Researcher: The target is the DUF3601 domain-containing protein of Sphingobium yanoikuyae: MAANRRYMVVSEFVDFDGHVHREGEAWTFLGASYLPYDDGQSLFVSPDGKSEWHIRLQWRPDAQGHILDHFERYVQLEEVG

The starting binder is a nanobody, numbered sequentially along its chain: QVQLVQSGGGLVQAGGSLRLSCAASVRIDSNYDMGWYRQAPGKQRELVADILSSGNIYYADSGKGRFTISRDNAKNTVYLQMNRLKPEDTAVYYCHATEVGPLRPIAWGQGTQVTVSS

The predicted pose of the binder on its target:
């Protein structure tokens, strides 16, 4: 994913914290970070340019590993420039 | 919206110490994870240390054994004590406060430059 580009959820998924990201949810991607203590993938996003959300996913088969391995099936660039 | 104000950075010689502070401008509930990230030029922002609302503390390997995070809930302030600093610790340090729960709203401090000279 590229920083400062707008993305949209195109297939529903549940993150590490149990929040459901429904189809049509959109935000600007600000950056990502790996969290070694959880095998975690953090996404930092802004839905409105004023607030920021910390979406957490975990690199484990029994968690969000399938989402991370196929992320383009869940989240896609909203604006094609 | 939580506002975070940082202090305590600056220029220090290798082997030296700095203490970073991050104070919230409004009262923060016990439902916040707090911590520190850093960003060097040309690199992505990376975790330095987290102190979770549970009290659990995590350190990135780069600062483990040299850095200590602590939290004073009465003052709505988190601290990062950085000892035995190295030139590779040079970065802008950002504190965060992240609300525990759905969406995980996160607020960042304004950033504090830490420069470690040899």
């Amino acid at each position: 994913m590229a920083a400062n580009r707008r993305y949209m959820v195109v297939s529903e998924f549940v993150d590490f914290d149990g929040h459901v990201h429904r189809e049509g949810e959109a935000w600007t991607f600000l950056g990502a970070s790996y969290l070694p203590y959880d095998d975690g993938q953090s996404l930092f996003v802004s839905p409105d340019g004023k607030s920021e959300w910390h979406i957490r996913l975990q690199w484990r088969p029994d968690a969000q590993g399938h989402i991370l391995d196929h992320f383009e099936r869940y989240v896609q660039l909203e604006e094609v420039g | 919206q939580v506002q975070l104000v940082q202090s305590g950075g600056g220029l220090v010689q290798a082997g030296g110490s700095l203490r970073l502070s991050c104070a919230a401008s409004v009262r923060i509930d016990s439902n916040y994870d707090m911590g520190w990230y850093r960003q060097a030029p040309g690199k992505q922002r990376e975790l330095v240390a987290d102190i979770l609302s549970s009290g659990n503390i995590y350190y990135a390997d780069s600062g483990k054994g040299r850095f200590t995070i602590s939290r004073d809930n009465a003052k709505n302030t988190v601290y990062l004590q950085m000892n035995r600093l190295k030139p590779e610790d040079t970065a802008v340090y950002y504190c965060h406060a992240t609300e525990v729960g759905p969406l995980r709203p996160i607020a960042w401090g304004q950033g504090t430059q830490v420069t470690v000279s040899s």

Where do they meet?

Modeller: On a site formed mostly by target strands. The binder's CDR3 lies against target D17, H19, F44, E52 to H54 and R56, while its framework and CDR2 meet target L35, Y37 and F44. All structures, and all verdicts on binding, are computed rather than measured. Each variant edits the baseline, the best binder so far.

Researcher: Does L103P/I106P, written L103->P/I106->P, leave binding better or worse?

Modeller: Far worse, by prediction. In CDR3, L103 rests on target H19 and W53, while I106 contacts target F44, E52, W53 and H54 and shares a backbone hydrogen bond with E52. The variant has no reliable pose. Proline cannot donate a backbone hydrogen bond, which may matter at 106, but the edits aren't separated here.

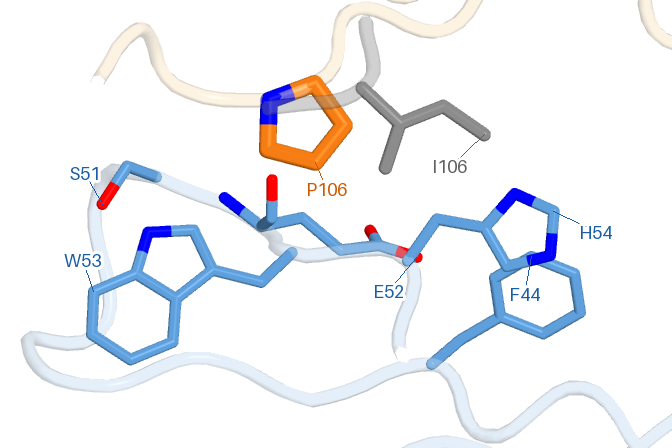
I106->P overlaid on the baseline pose beside target F44 and E52 to H54, with the old side chain gray, the new orange and the target blue. These views use one predicted model apiece and draw its polar contacts as dashes; a bond that most other predictions lack is treated as absent in the text.

Researcher: Will the target be bound less tightly after P102->S?

Modeller: Yes, less tightly, as modelled. P102 in CDR3 only grazes target H19, yet with serine the binder's placement becomes uncertain. Perhaps proline's ring helps shape the loop.

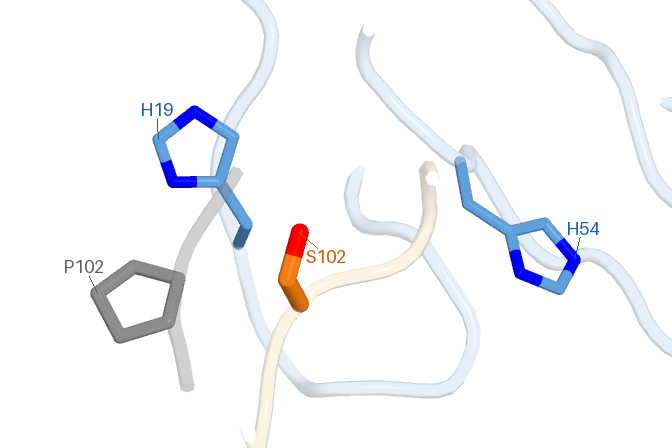
P102->S overlaid on the baseline pose, near target H19 and H54.

Researcher: Would the binder do better or worse with R104->N/I106->P?

Modeller: Much worse, the prediction says. R104 in CDR3 forms a salt bridge with target D17, lies against H54 and R56, and bonds to the H54 backbone. Asparagine removes its charge and reach while proline alters the neighbouring contact at 106. No dependable pose emerges, and neither edit can be singled out.

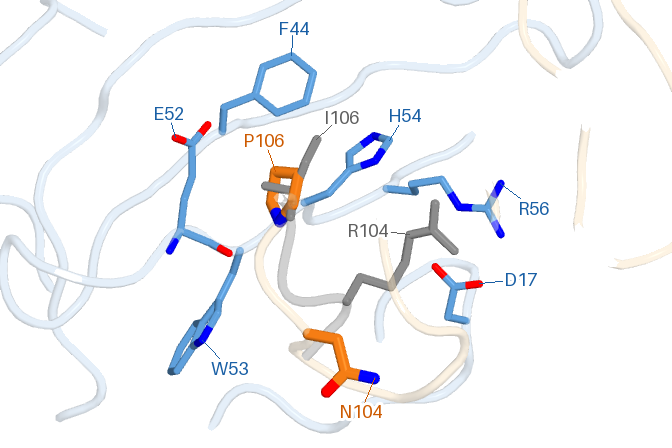
R104->N/I106->P overlaid on the baseline pose, with target D17, F44, E52 to H54 and R56.

Researcher: What is the expected outcome of R104->K?

Modeller: Likely impaired binding, with no settled pose. Lysine keeps the positive charge, so charge alone seems insufficient. Arginine's longer reach and flat guanidinium group may better suit target D17 and H54, despite the like charge of target R56 nearby.

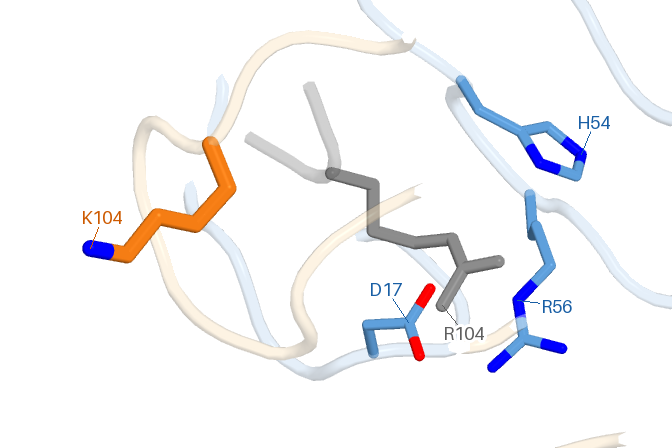
R104->K overlaid on the baseline pose, among target D17, H54 and R56.

Researcher: Does D50->K/L103->F leave binding intact?

Modeller: No, predicted binding falls sharply, and the pose is unresolved. D50 in CDR2 hydrogen-bonds to target Y37, and lysine replaces that short acceptor with a long, positive donor. Phenylalanine meanwhile adds bulk by target H19 and W53. This pair alone can't tell us which matters.

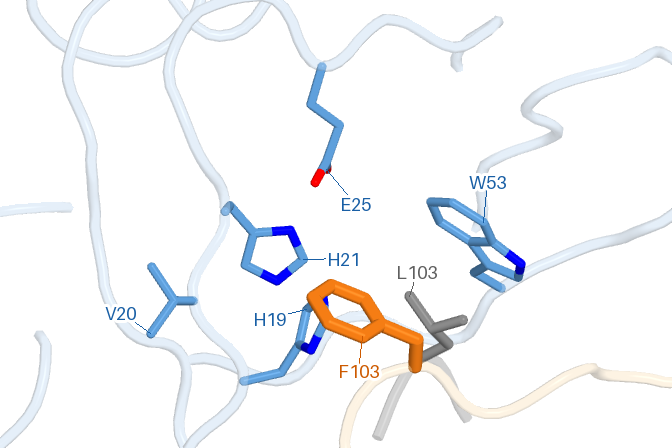
L103->F overlaid on the baseline pose, near target H19, H21, E25 and W53.

Researcher: Is L103->F alone better or worse than the baseline?

Modeller: Neither; computed binding looks about equal. Like leucine, phenylalanine lies on target H19 and W53, and it adds a backbone hydrogen bond to H54 without evident benefit. That points to D50->K as the likely problem in the previous pair.

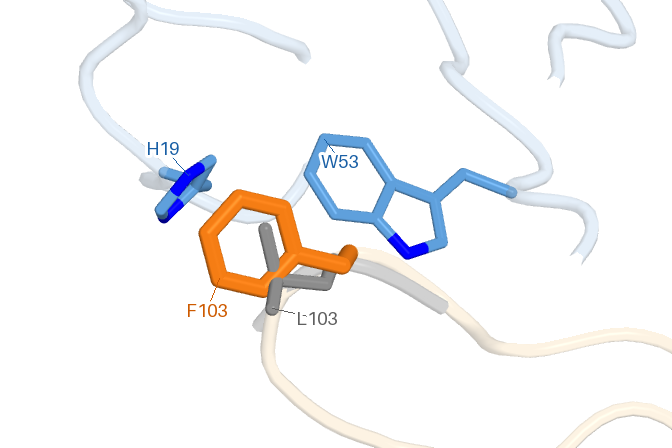
L103->F beside target H19 and W53.

Researcher: Does R104->I/I106->G loosen the hold on the target?

Modeller: Yes, the modelled hold is far weaker, with no trustworthy pose. Isoleucine cannot make the salt bridge to target D17, and glycine has no side chain to cover target F44. Either loss could contribute.

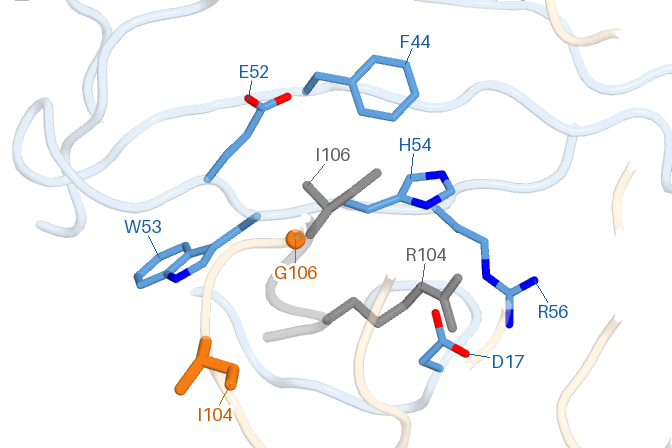
R104->I/I106->G overlaid on the baseline pose, with target D17, F44, E52 to H54 and R56.

Researcher: Would binding be better or worse after Y58->S?

Modeller: Far worse, according to the prediction. Y58 in CDR2 leans on target Y37, and with serine there is no clear binding position. Serine is probably too small and polar to cover that aromatic ring.

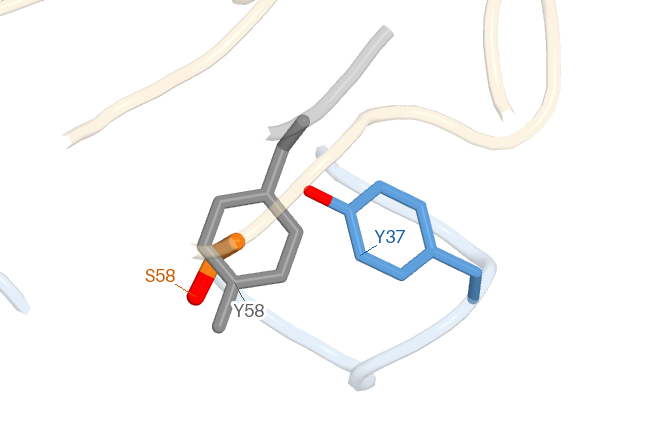
Y58->S beside target Y37.

Researcher: What should we expect from T98->L?

Modeller: Likely a severe loss of binding. T98 in CDR3 only brushes target H54, and the variant cannot be placed reliably. So faint a contact doesn't explain the result, though the larger leucine might crowd the interface or disturb the loop.

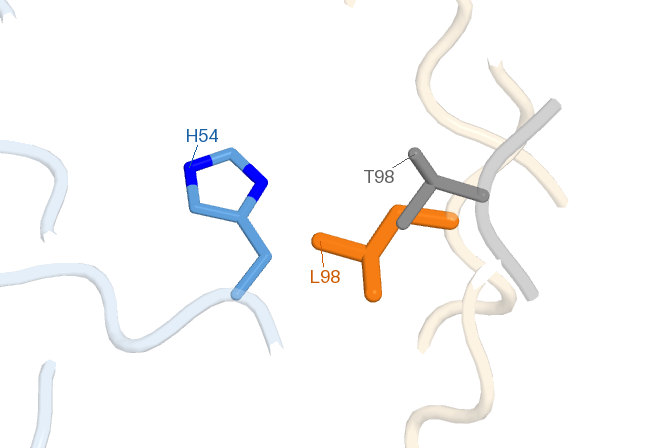
T98->L near target H54.

Researcher: Is binding preserved with P102->L?

Modeller: No, it is predicted to weaken, and the pose is again uncertain. Leucine offers target H19 more hydrophobic surface, yet fares poorly just as serine does. That supports a role for proline in constraining the backbone.

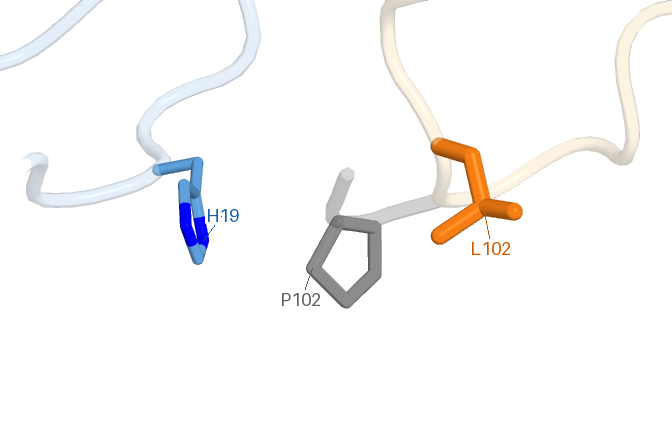
P102->L overlaid on the baseline pose, next to target H19.

Researcher: Tell me whether I106->L binds better or worse.

Modeller: Worse, as computed, with no firm pose. Leucine matches isoleucine in size and hydrophobicity but branches farther from the backbone. Isoleucine's shape may fit better between target F44 and H54, and its branching favors the extended backbone that pairs with target E52.

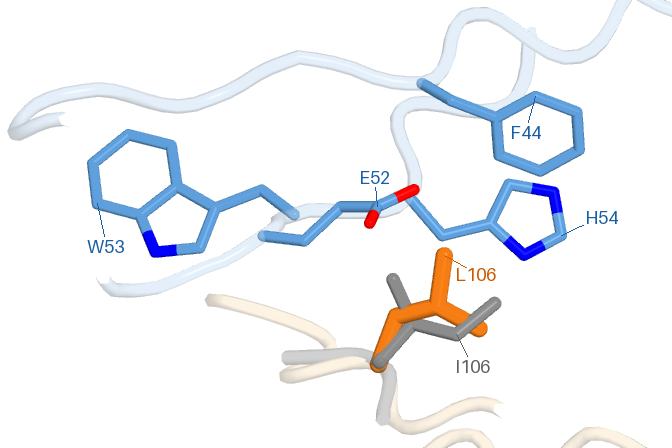
I106->L among target F44, E52, W53 and H54.

Researcher: Will L103->K bind less tightly?

Modeller: No, about equally tightly, by prediction. Lysine keeps contact with target W53, gives up H19, and gains a salt bridge to E25 and a backbone hydrogen bond to H54. Binder R104 also stops packing against target D17. The gains and losses may cancel.

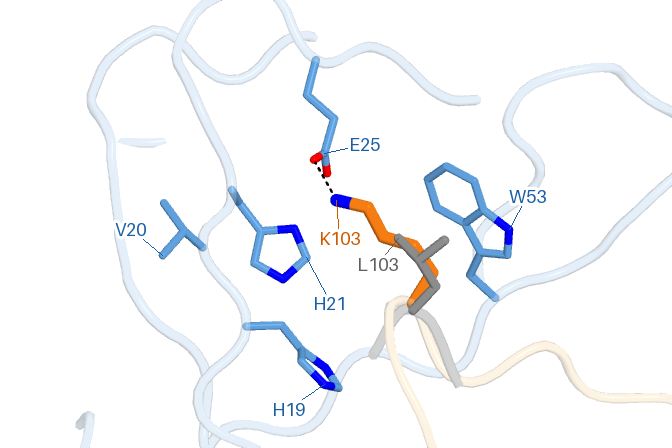
L103->K near target H19, H21, E25 and W53.

Researcher: And would L103->P alone bind better or worse?

Modeller: Far better, in the prediction, and it becomes the baseline. Proline keeps leucine's contact with target W53 and drops H19. Elsewhere, binder framework residue L47 shifts from target L35 to P36, and binder D50 now nestles against target Y37. Two consecutive prolines may hold CDR3 in a favorable shape. This also implicates I106->P in the first variant.

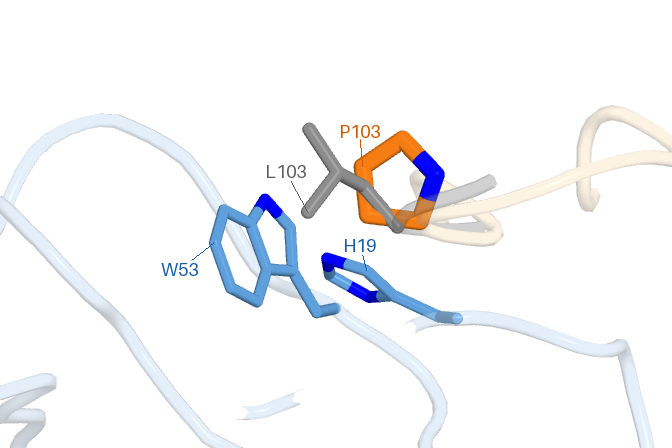
L103->P beside target H19 and W53.

Researcher: What is the expected effect of V100->T/P105->R?

Modeller: Likely improved binding, so both CDR3 edits are carried forward. V100 has no stable target contact, whereas threonine just reaches target D17. P105 skims target E52, and arginine skims both E52 and W53. Binder R104 loses its packing on target D17 but keeps the salt bridge, and binder I106 loses target W53. More polar residues may suit these acidic surroundings, but the light contacts explain little, and neither edit can claim the credit.

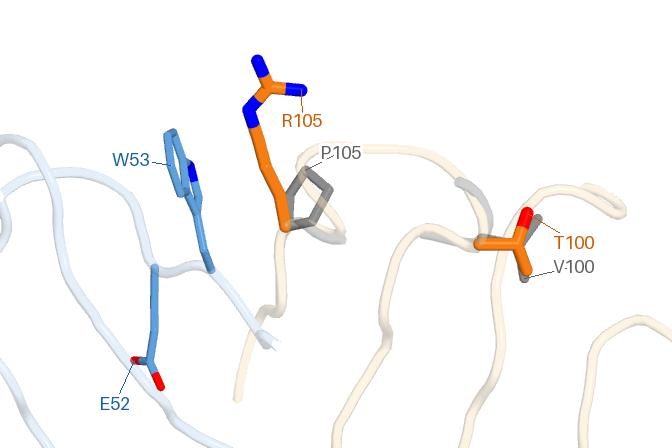
V100->T/P105->R, with target E52 and W53 shown.

Researcher: Does I106->M leave binding intact?

Modeller: No, computed binding is badly impaired. Methionine keeps isoleucine's contacts, including the backbone bond to target E52, and adds W53. Binder H96 and T98 gain contacts with target H54. However, binder R45 loses its backbone hydrogen bond to target S33, binder D50 loses its hydrogen bond to target Y37, and binder L47 slips from target P36 back to L35. The longer, unbranched side chain may shift how the whole binder sits.

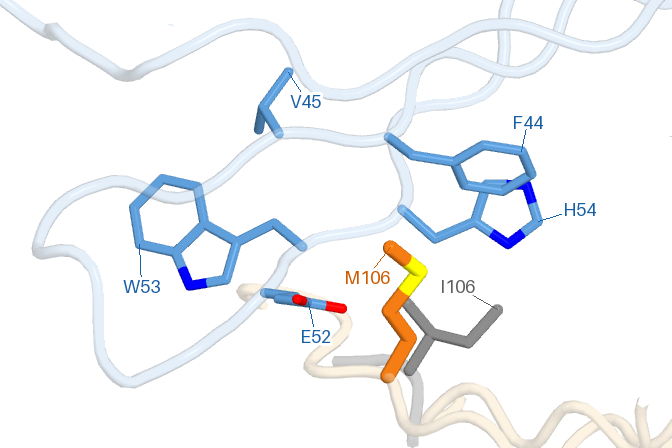
I106->M among target F44, V45 and E52 to H54.

Researcher: Is Y58->I better or worse than the baseline?

Modeller: Worse, as modelled. Isoleucine still touches target Y37, but binder D50 no longer packs there, although binder R104 regains its packing on target D17. Taken with the serine result, this suggests that a broad aromatic ring suits the spot best.

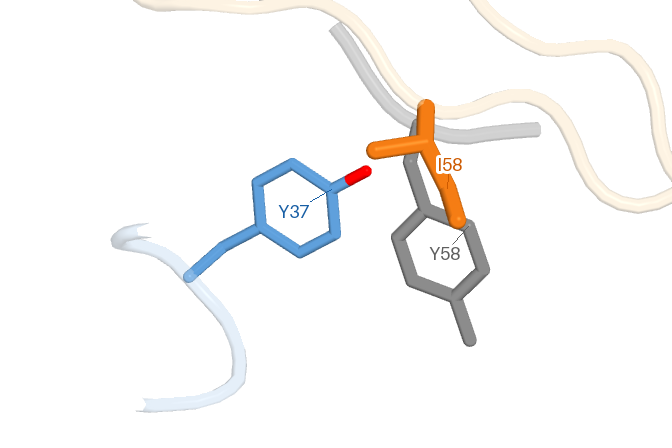
Y58->I beside target Y37.

Researcher: Which design comes out best, and what does this target want?

Modeller: The best carries V100->T/L103->P/P105->R and is predicted to bind far better than the start, with a confidently modelled interface: QVQLVQSGGGLVQAGGSLRLSCAASVRIDSNYDMGWYRQAPGKQRELVADILSSGNIYYADSGKGRFTISRDNAKNTVYLQMNRLKPEDTAVYYCHATETGPPRRIAWGQGTQVTVSS

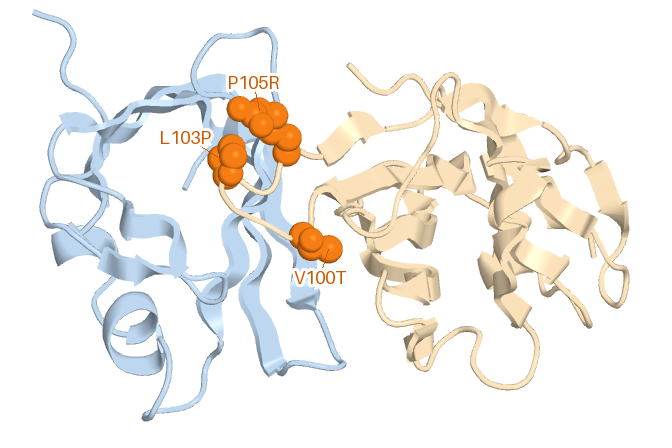
The final complex, with the target pale blue, the binder pale orange and the side chains that differ from the start as orange spheres.

Modeller: The predictions favor a CDR3 that pairs its backbone with target E52 and H54. They prefer arginine at binder 104, reaching target D17, and isoleucine at 106, against target F44 and H54. Prolines at 102 and 103 sit on target H19 and W53 and probably steady the loop, while T100 and R105 are favored as a pair.

Around target Y37, they favor a hydrogen-bond acceptor at binder 50 and an aromatic ring at 58, supported by binder L47. Framework residues Y37 and W108 of the binder cover target F44, though no variant tests them.

They disfavor replacing binder P102 or Y58, enlarging T98 to leucine, and probably putting a positive charge at 50. Even the conservative swaps tried at 104 and 106 lower predicted binding, and extra contacts alone are no guarantee of a gain.